A nanobody against a histidine phosphotransfer domain

A histidine gives the HPt domain its name, and in bacterial signalling it relays a phosphoryl group between proteins. The target here is an HPt domain-containing protein from Pseudodesulfovibrio indicus, and the binder is a nanobody. All structures are computed, and every statement about binding rests on a prediction, not a measurement.

Target sequence: MTDQFNPSAPGEGASGFDADAAREDMGLSDEEFALLAGRAREEIAARLEAVRQGFRESDLPGVALNSHTIKSVAASLGAEGVRRVAERLELCAREGDADRCSRHLPSMEGEAGWLLKVLGRL

Starting nanobody: QVQLQESGGGLVQAGGSLRLSCAASGNTDDTYLMGWYRQAPGKEREFVAAIFRNGSAIYADSVKGRFTISRDNAKNTVYLQMNSLKPEDTAVYYCASGFGAYWGQGTQVTVSS

In silico complex, binder last:
Amino acid sequence: MTDQFNPSAPGEGASGFDADAAREDMGLSDEEFALLAGRAREEIAARLEAVRQGFRESDLPGVALNSHTIKSVAASLGAEGVRRVAERLELCAREGDADRCSRHLPSMEGEAGWLLKVLGRL
Amino acid sequence: QVQLQESGGGLVQAGGSLRLSCAASGNTDDTYLMGWYRQAPGKEREFVAAIFRNGSAIYADSVKGRFTISRDNAKNTVYLQMNSLKPEDTAVYYCASGFGAYWGQGTQVTVSS
Repeated sequence: MTDQFNPSAPGEGASGFDADAAREDMGLSDEEFALLAGRAREEIAARLEAVRQGFRESDLPGVALNSHTIKSVAASLGAEGVRRVAERLELCAREGDADRCSRHLPSMEGEAGWLLKVLGRL
Repeated sequence: QVQLQESGGGLVQAGGSLRLSCAASGNTDDTYLMGWYRQAPGKEREFVAAIFRNGSAIYADSVKGRFTISRDNAKNTVYLQMNSLKPEDTAVYYCASGFGAYWGQGTQVTVSS
């Protein structure tokens, strides 16, 4: 047992994000939550692309910074799956551990991709 | 952990304006998403406005066009400019981080007819 993070395949909802519960917890109407979700979706998408670019340019500080932002947005939504993978990627990037970062990127892509899909349907 | 301190509440006549401030201290990682809620006596807390660190904002329908949320990231401070105030805006206004992870103690706004 050596892999401590093993998310489900993209699109299966393994992240556990419940949009209705998040909306109710925040005390928002459907319209208000859709606006928030749209803004969160734009931010996560932009930061995920910046993470990809950081890997292409060997810019681990940039990977850490953008992963941190994804973590913060996901935490605000209660999207724990994305929060956890973003935190792991942030930490690996801050430590300069390129091999570990490479192992975490597929999980970030999967979890963030699923969340973007869910937020896009609101 | 973040601590939130509101100010700027008071008594104002209908049609008037007030500006609320919320100063955040402590771990600013928790201030990525900041907002205002309000609670009138005998009513449930309701959302007013929220702002992301990048300045993007959302508003409750009841305040659109009258209230503006803004922030100064250098001061870790969020503002709520409230114009064209109505008696139904009377409430205790609370600053919140992370949509309720952290709360200030509230500031009273009273709008008289």

Residues are numbered sequentially along each chain, without an antibody scheme. The site is mostly helical. At the start, the nanobody's CDR1 and CDR2 loops lie across it, while CDR3 and framework Tyr37 meet the target's Met26. Each variant alters the nanobody and is compared with the best design so far.

Y32Q replaces a CDR1 tyrosine that rests on the target's Ser72 and Val73. The predicted strength of binding persists, and the tyrosine stays. Glutamine covers the same two residues, which suggests that an aromatic ring is not required here.

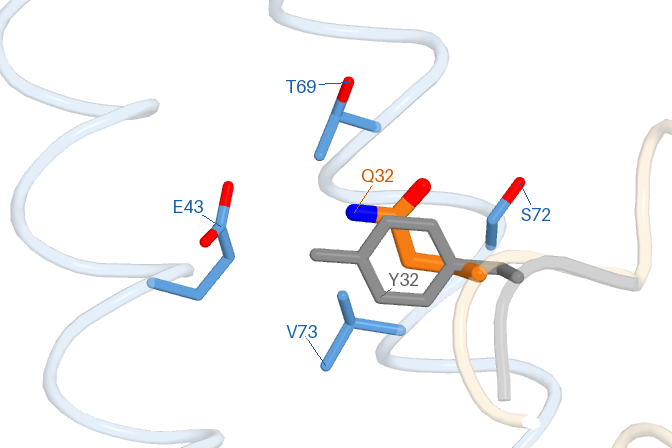
Y32Q, with the old side chain in gray, the new one in orange, and target Glu43, Thr69, Ser72 and Val73 in blue. Only one of the repeated predictions is pictured each time, with dashes for its possible hydrogen bonds; the text follows the consensus of the predictions, so the two can differ.

L33M changes the neighbouring leucine, which lies against the target's Leu36 and Ser76. Predicted binding worsens. Methionine keeps the first contact but loses the second, so the branched leucine probably fills this space better than a flexible, unbranched chain.

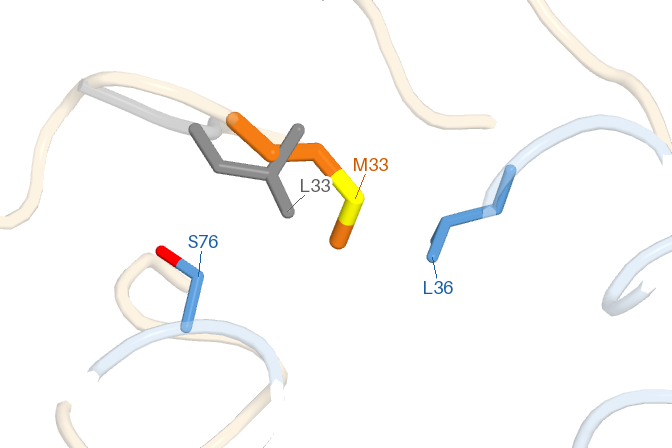
L33M beside target Leu36 and Ser76.

F99G removes a CDR3 phenylalanine that sits on the target's Met26. The variant is predicted to bind better and becomes the best design so far. Glycine only grazes the target's Asp25, Met26 and Ser76, so contacts do not explain the gain; the loop may settle more easily without the ring.

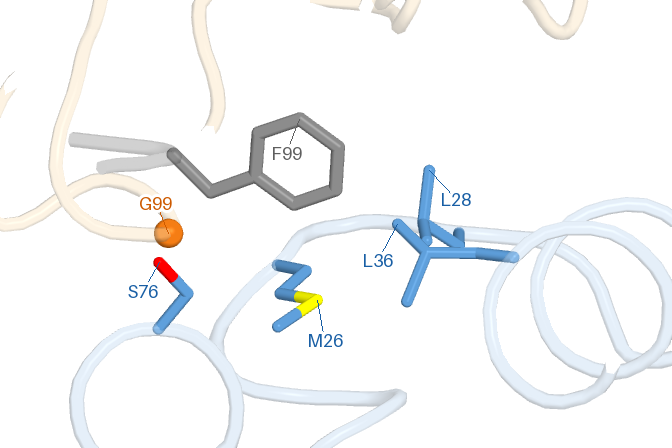
F99G with target Met26, Leu28, Leu36 and Ser76.

A57T in CDR2 and G98M in CDR3 replace small residues that just brush the target's Arg39 and Ser76, respectively. With both made, binding is likely to be better, and both are carried forward. Threonine remains at the margin, whereas methionine reaches the target's Met26 and Leu28. This added nonpolar contact is a plausible cause, although the two changes are not tested separately.

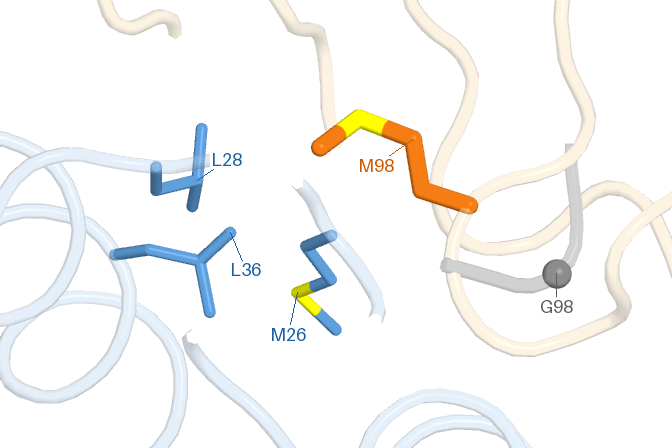
G98M near target Met26, Leu28 and Leu36, with the old binder laid onto the new pose.

L33N puts a polar amide in place of the leucine spanning the target's Leu36 and Ser76. The computed strength of binding shrinks sharply. Asparagine forms a hydrogen bond with Ser76 but no longer covers Leu36, and the new bond apparently cannot repay the lost hydrophobic contact.

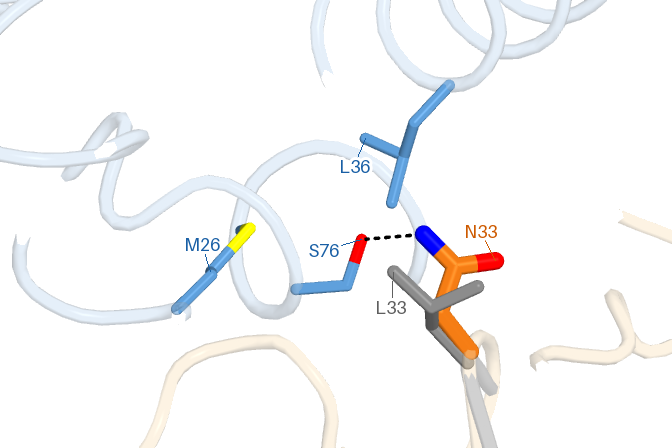
L33N among target Met26, Leu36 and Ser76.

G99R places a long, charged side chain where glycine hardly meets the target's Met26 and Ser76. Predicted binding holds, and glycine is retained. Arginine lies along the target's Ser76 and Gly78, so there seems to be room here but little to gain from filling it this way.

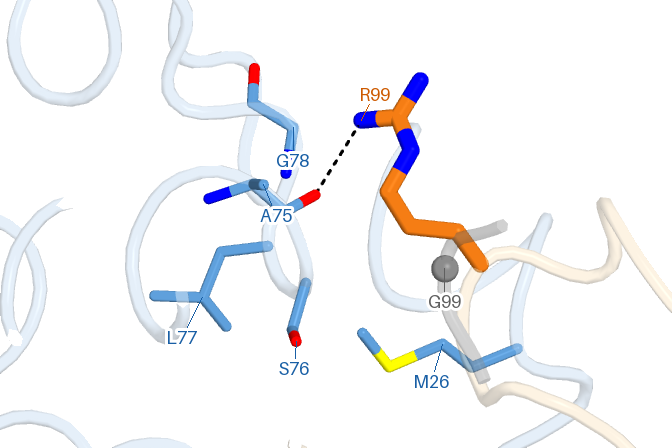
G99R with target Met26, Ala75, Ser76, Leu77 and Gly78.

D29Y replaces a CDR1 aspartate that forms a hydrogen bond with the target's His68 and, in this model, a salt bridge with its Lys71. The prediction rates binding as equivalent, so aspartate stays. Tyrosine rests on the target's Lys71, Ser72 and Ala75, perhaps trading polar bonds for surface contact of similar value.

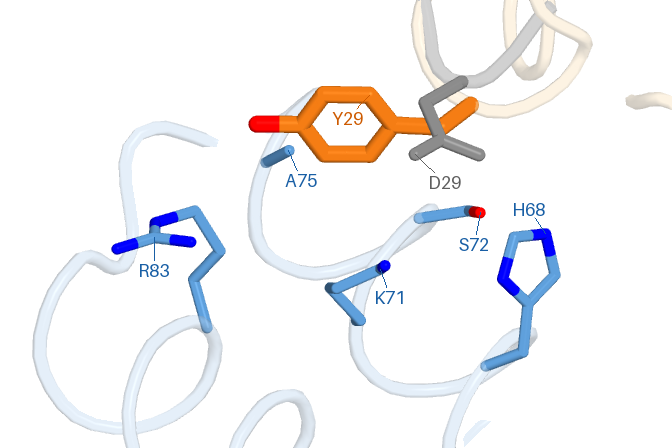
D29Y alongside target His68, Lys71, Ser72, Ala75 and Arg83.

S56N enlarges a CDR2 serine that leans on the target's Arg39. Binding is likely to be comparable, and the change is not adopted. Asparagine makes the same contact, evidently offering nothing that serine lacks.

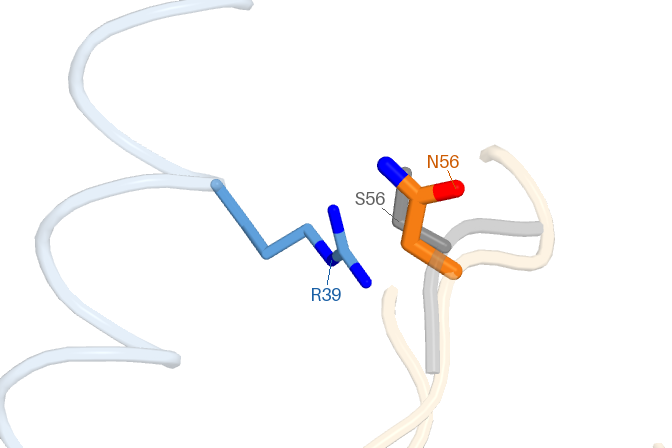
S56N next to target Arg39.

M98G and G99K together alter CDR3, where methionine covers the target's Met26 and Leu28 and glycine skims its Met26 and Ser76. The predicted strength of binding shrinks. Lysine touches the target's Met26 and Gly78 and forms a backbone-to-backbone hydrogen bond with Ser76, but the new glycine leaves the methionine's patch. Since arginine is tolerated at position 99, losing methionine is the likelier cause, though this pair cannot establish it.

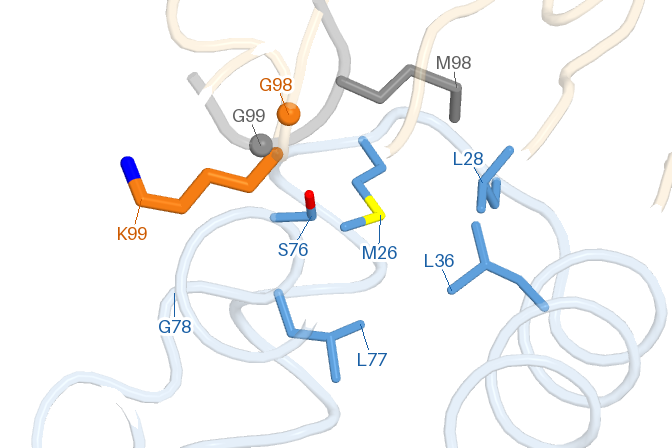
M98G and G99K with target Met26, Leu28, Leu36, Ser76, Leu77 and Gly78.

R53K and S56R change two CDR2 residues, an arginine without lasting target contact and the serine beside the target's Arg39. Modelled binding holds, and neither is kept. Lysine likewise finds no steady partner. The new arginine forms a salt bridge with the target's Glu42 but lies against the positive Arg39, so attraction and repulsion may cancel.

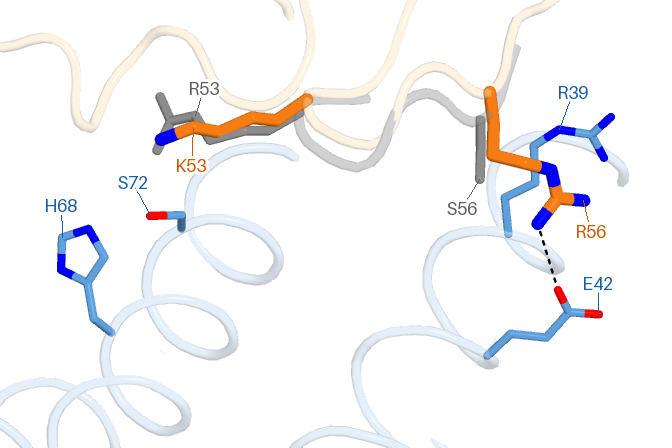
R53K and S56R with target Arg39, Glu42, His68 and Ser72.

Y32R replaces the tyrosine on the target's Ser72 and Val73, which in the current design also forms a hydrogen bond with its Glu43. Binding is predicted to be far worse. No reliable model of the complex emerges, so the cause is uncertain; a long, charged group may be hard to accommodate over the valine, even with glutamate nearby.

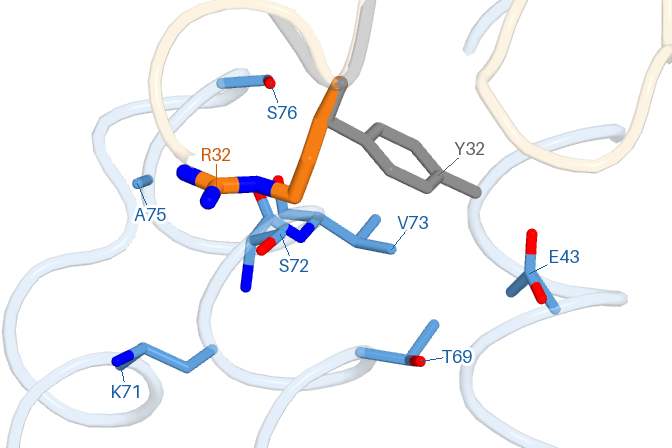
Y32R laid onto the earlier design's pose, near target Glu43, Thr69, Ser72 and Val73.

F52R exchanges the CDR2 phenylalanine lying across the target's Leu36, Arg39 and Ala40. Binding is likely to be much poorer. The complex cannot be modelled with confidence, but a positive charge would be expected to sit badly between nonpolar residues and another arginine.

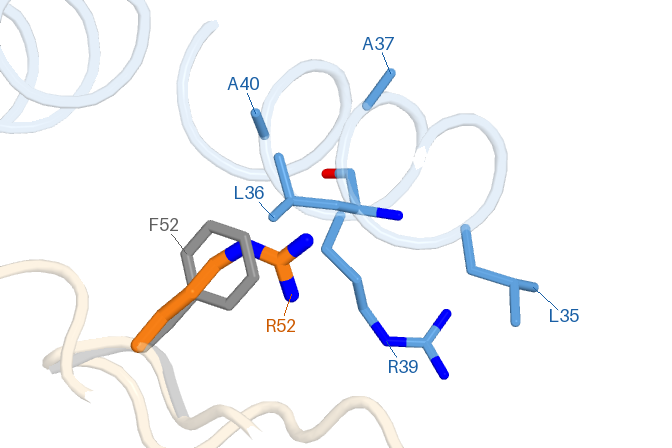
F52R laid onto the earlier design's pose, with target Leu35, Leu36, Ala37, Arg39 and Ala40.

F52V substitutes a smaller nonpolar residue for the same ring over the target's Leu36, Arg39 and Ala40. The computed strength of binding shrinks. Valine makes no sustained contact, and CDR1 is affected too: Tyr32 loses its bond to the target's Glu43 and meets the target's Ser76, which Leu33 gives up. Hydrophobicity without sufficient reach appears inadequate.

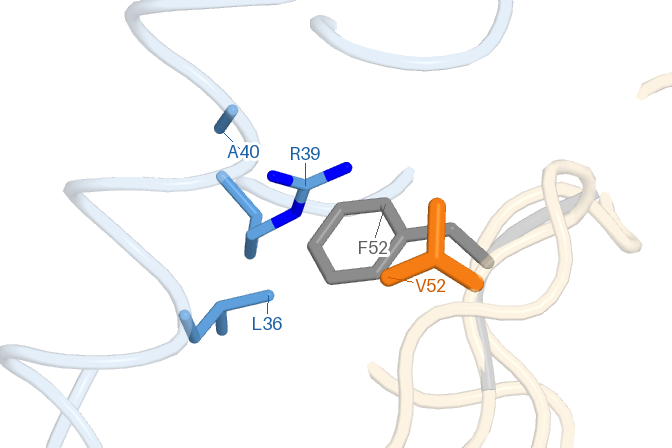
F52V facing target Leu36, Arg39 and Ala40.

R53W and I58W introduce two tryptophans into CDR2, replacing the arginine that lacks a steady partner and an isoleucine seated on the target's Leu35 and Leu36. Predicted binding worsens greatly, and no dependable pose is found. Crowding at position 58 is plausible, but neither change can be blamed alone.

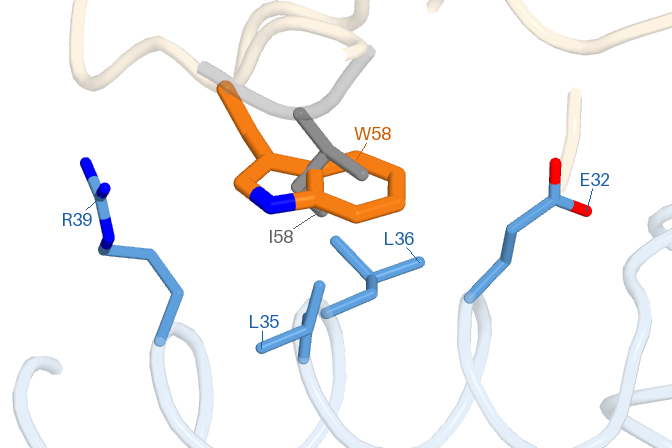
I58W with target Glu32, Leu35, Leu36 and Arg39.

L33S and M98E replace the leucine on the target's Leu36 and Ser76 and the methionine on its Met26 and Leu28. The variant is predicted to bind far worse, and its placement is uncertain. Both changes bring polar groups to largely nonpolar surfaces, which probably accounts for the loss, though their shares are unknown.

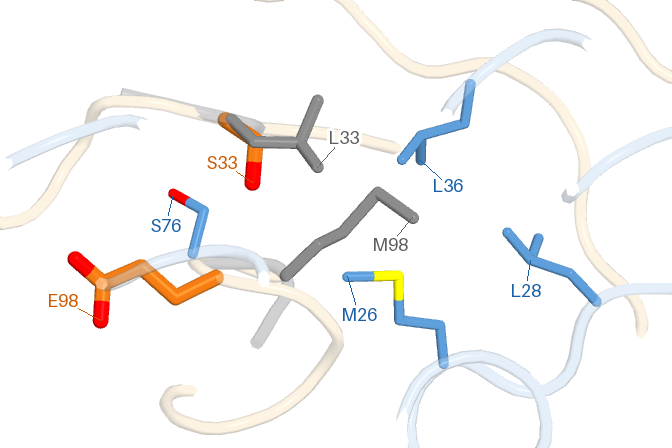
L33S and M98E laid onto the earlier design's pose, with target Met26, Leu28, Leu36 and Ser76.

Y32Q is now made in the design carrying A57T, G98M and F99G, where tyrosine contacts the target's Glu43, Ser72 and Val73. Binding is likely to be better, and glutamine is adopted. It gives up Glu43, keeps the other two contacts and adds a hydrogen bond to Ser72. That bond may help, but the same change is neutral in the starting design, so its value seems to depend on the surrounding residues.

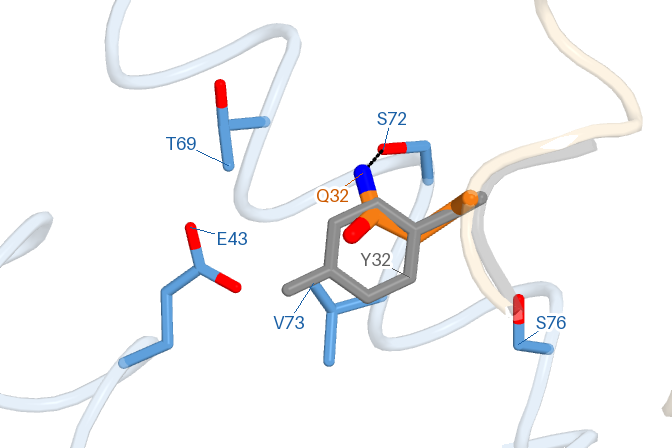
Y32Q with target Glu43, Thr69, Ser72, Val73 and Ser76.

D29N removes the charge from the aspartate that bonds to the target's His68. The predicted strength of binding persists, and aspartate remains. Asparagine touches the histidine without a hydrogen bond, and the nanobody's Gln32 loses its bond to the target's Ser72, suggesting that neither bond is decisive.

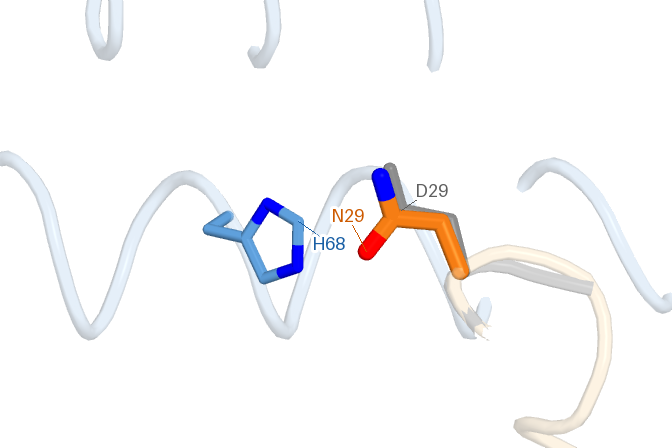
D29N beside target His68.

The best design overall combines Y32Q, A57T, G98M and F99G. It is predicted to bind far better than the starting nanobody, with a confidently modelled interface.

Final nanobody: QVQLQESGGGLVQAGGSLRLSCAASGNTDDTQLMGWYRQAPGKEREFVAAIFRNGSTIYADSVKGRFTISRDNAKNTVYLQMNSLKPEDTAVYYCASMGGAYWGQGTQVTVSS

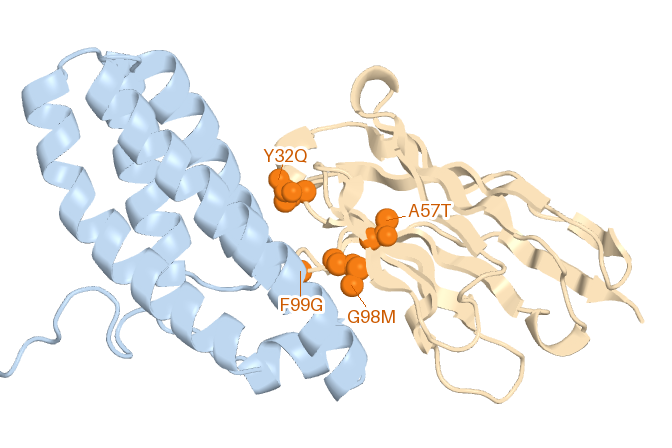
The final complex, with the target in pale blue, the binder in pale orange and side chains that differ from the start as orange spheres.

The predictions favor a binder that covers the target's Leu36 with well-fitted hydrophobic side chains: leucine at position 33 and phenylalanine at 52, with isoleucine at 58 alongside. Methionine at 98 appears to extend this cover to the target's Met26 and Leu28, supported by framework Tyr37 and Phe47, which are never varied. Position 99 does better with glycine than phenylalanine, and position 32 with neutral glutamine over the target's Ser72 and Val73. In the final model, the binder's Asn54 and the backbone of its Thr57 add hydrogen bonds to the target's Glu43 and Arg39, respectively, while positions 29 and 56 accept several side chains.

The predictions argue against arginine at 32 or 52, a small residue at 52, polar residues or methionine at 33, and paired tryptophans at 53 and 58. On this surface, preserving nonpolar fit appears to matter more than adding a hydrogen bond or salt bridge.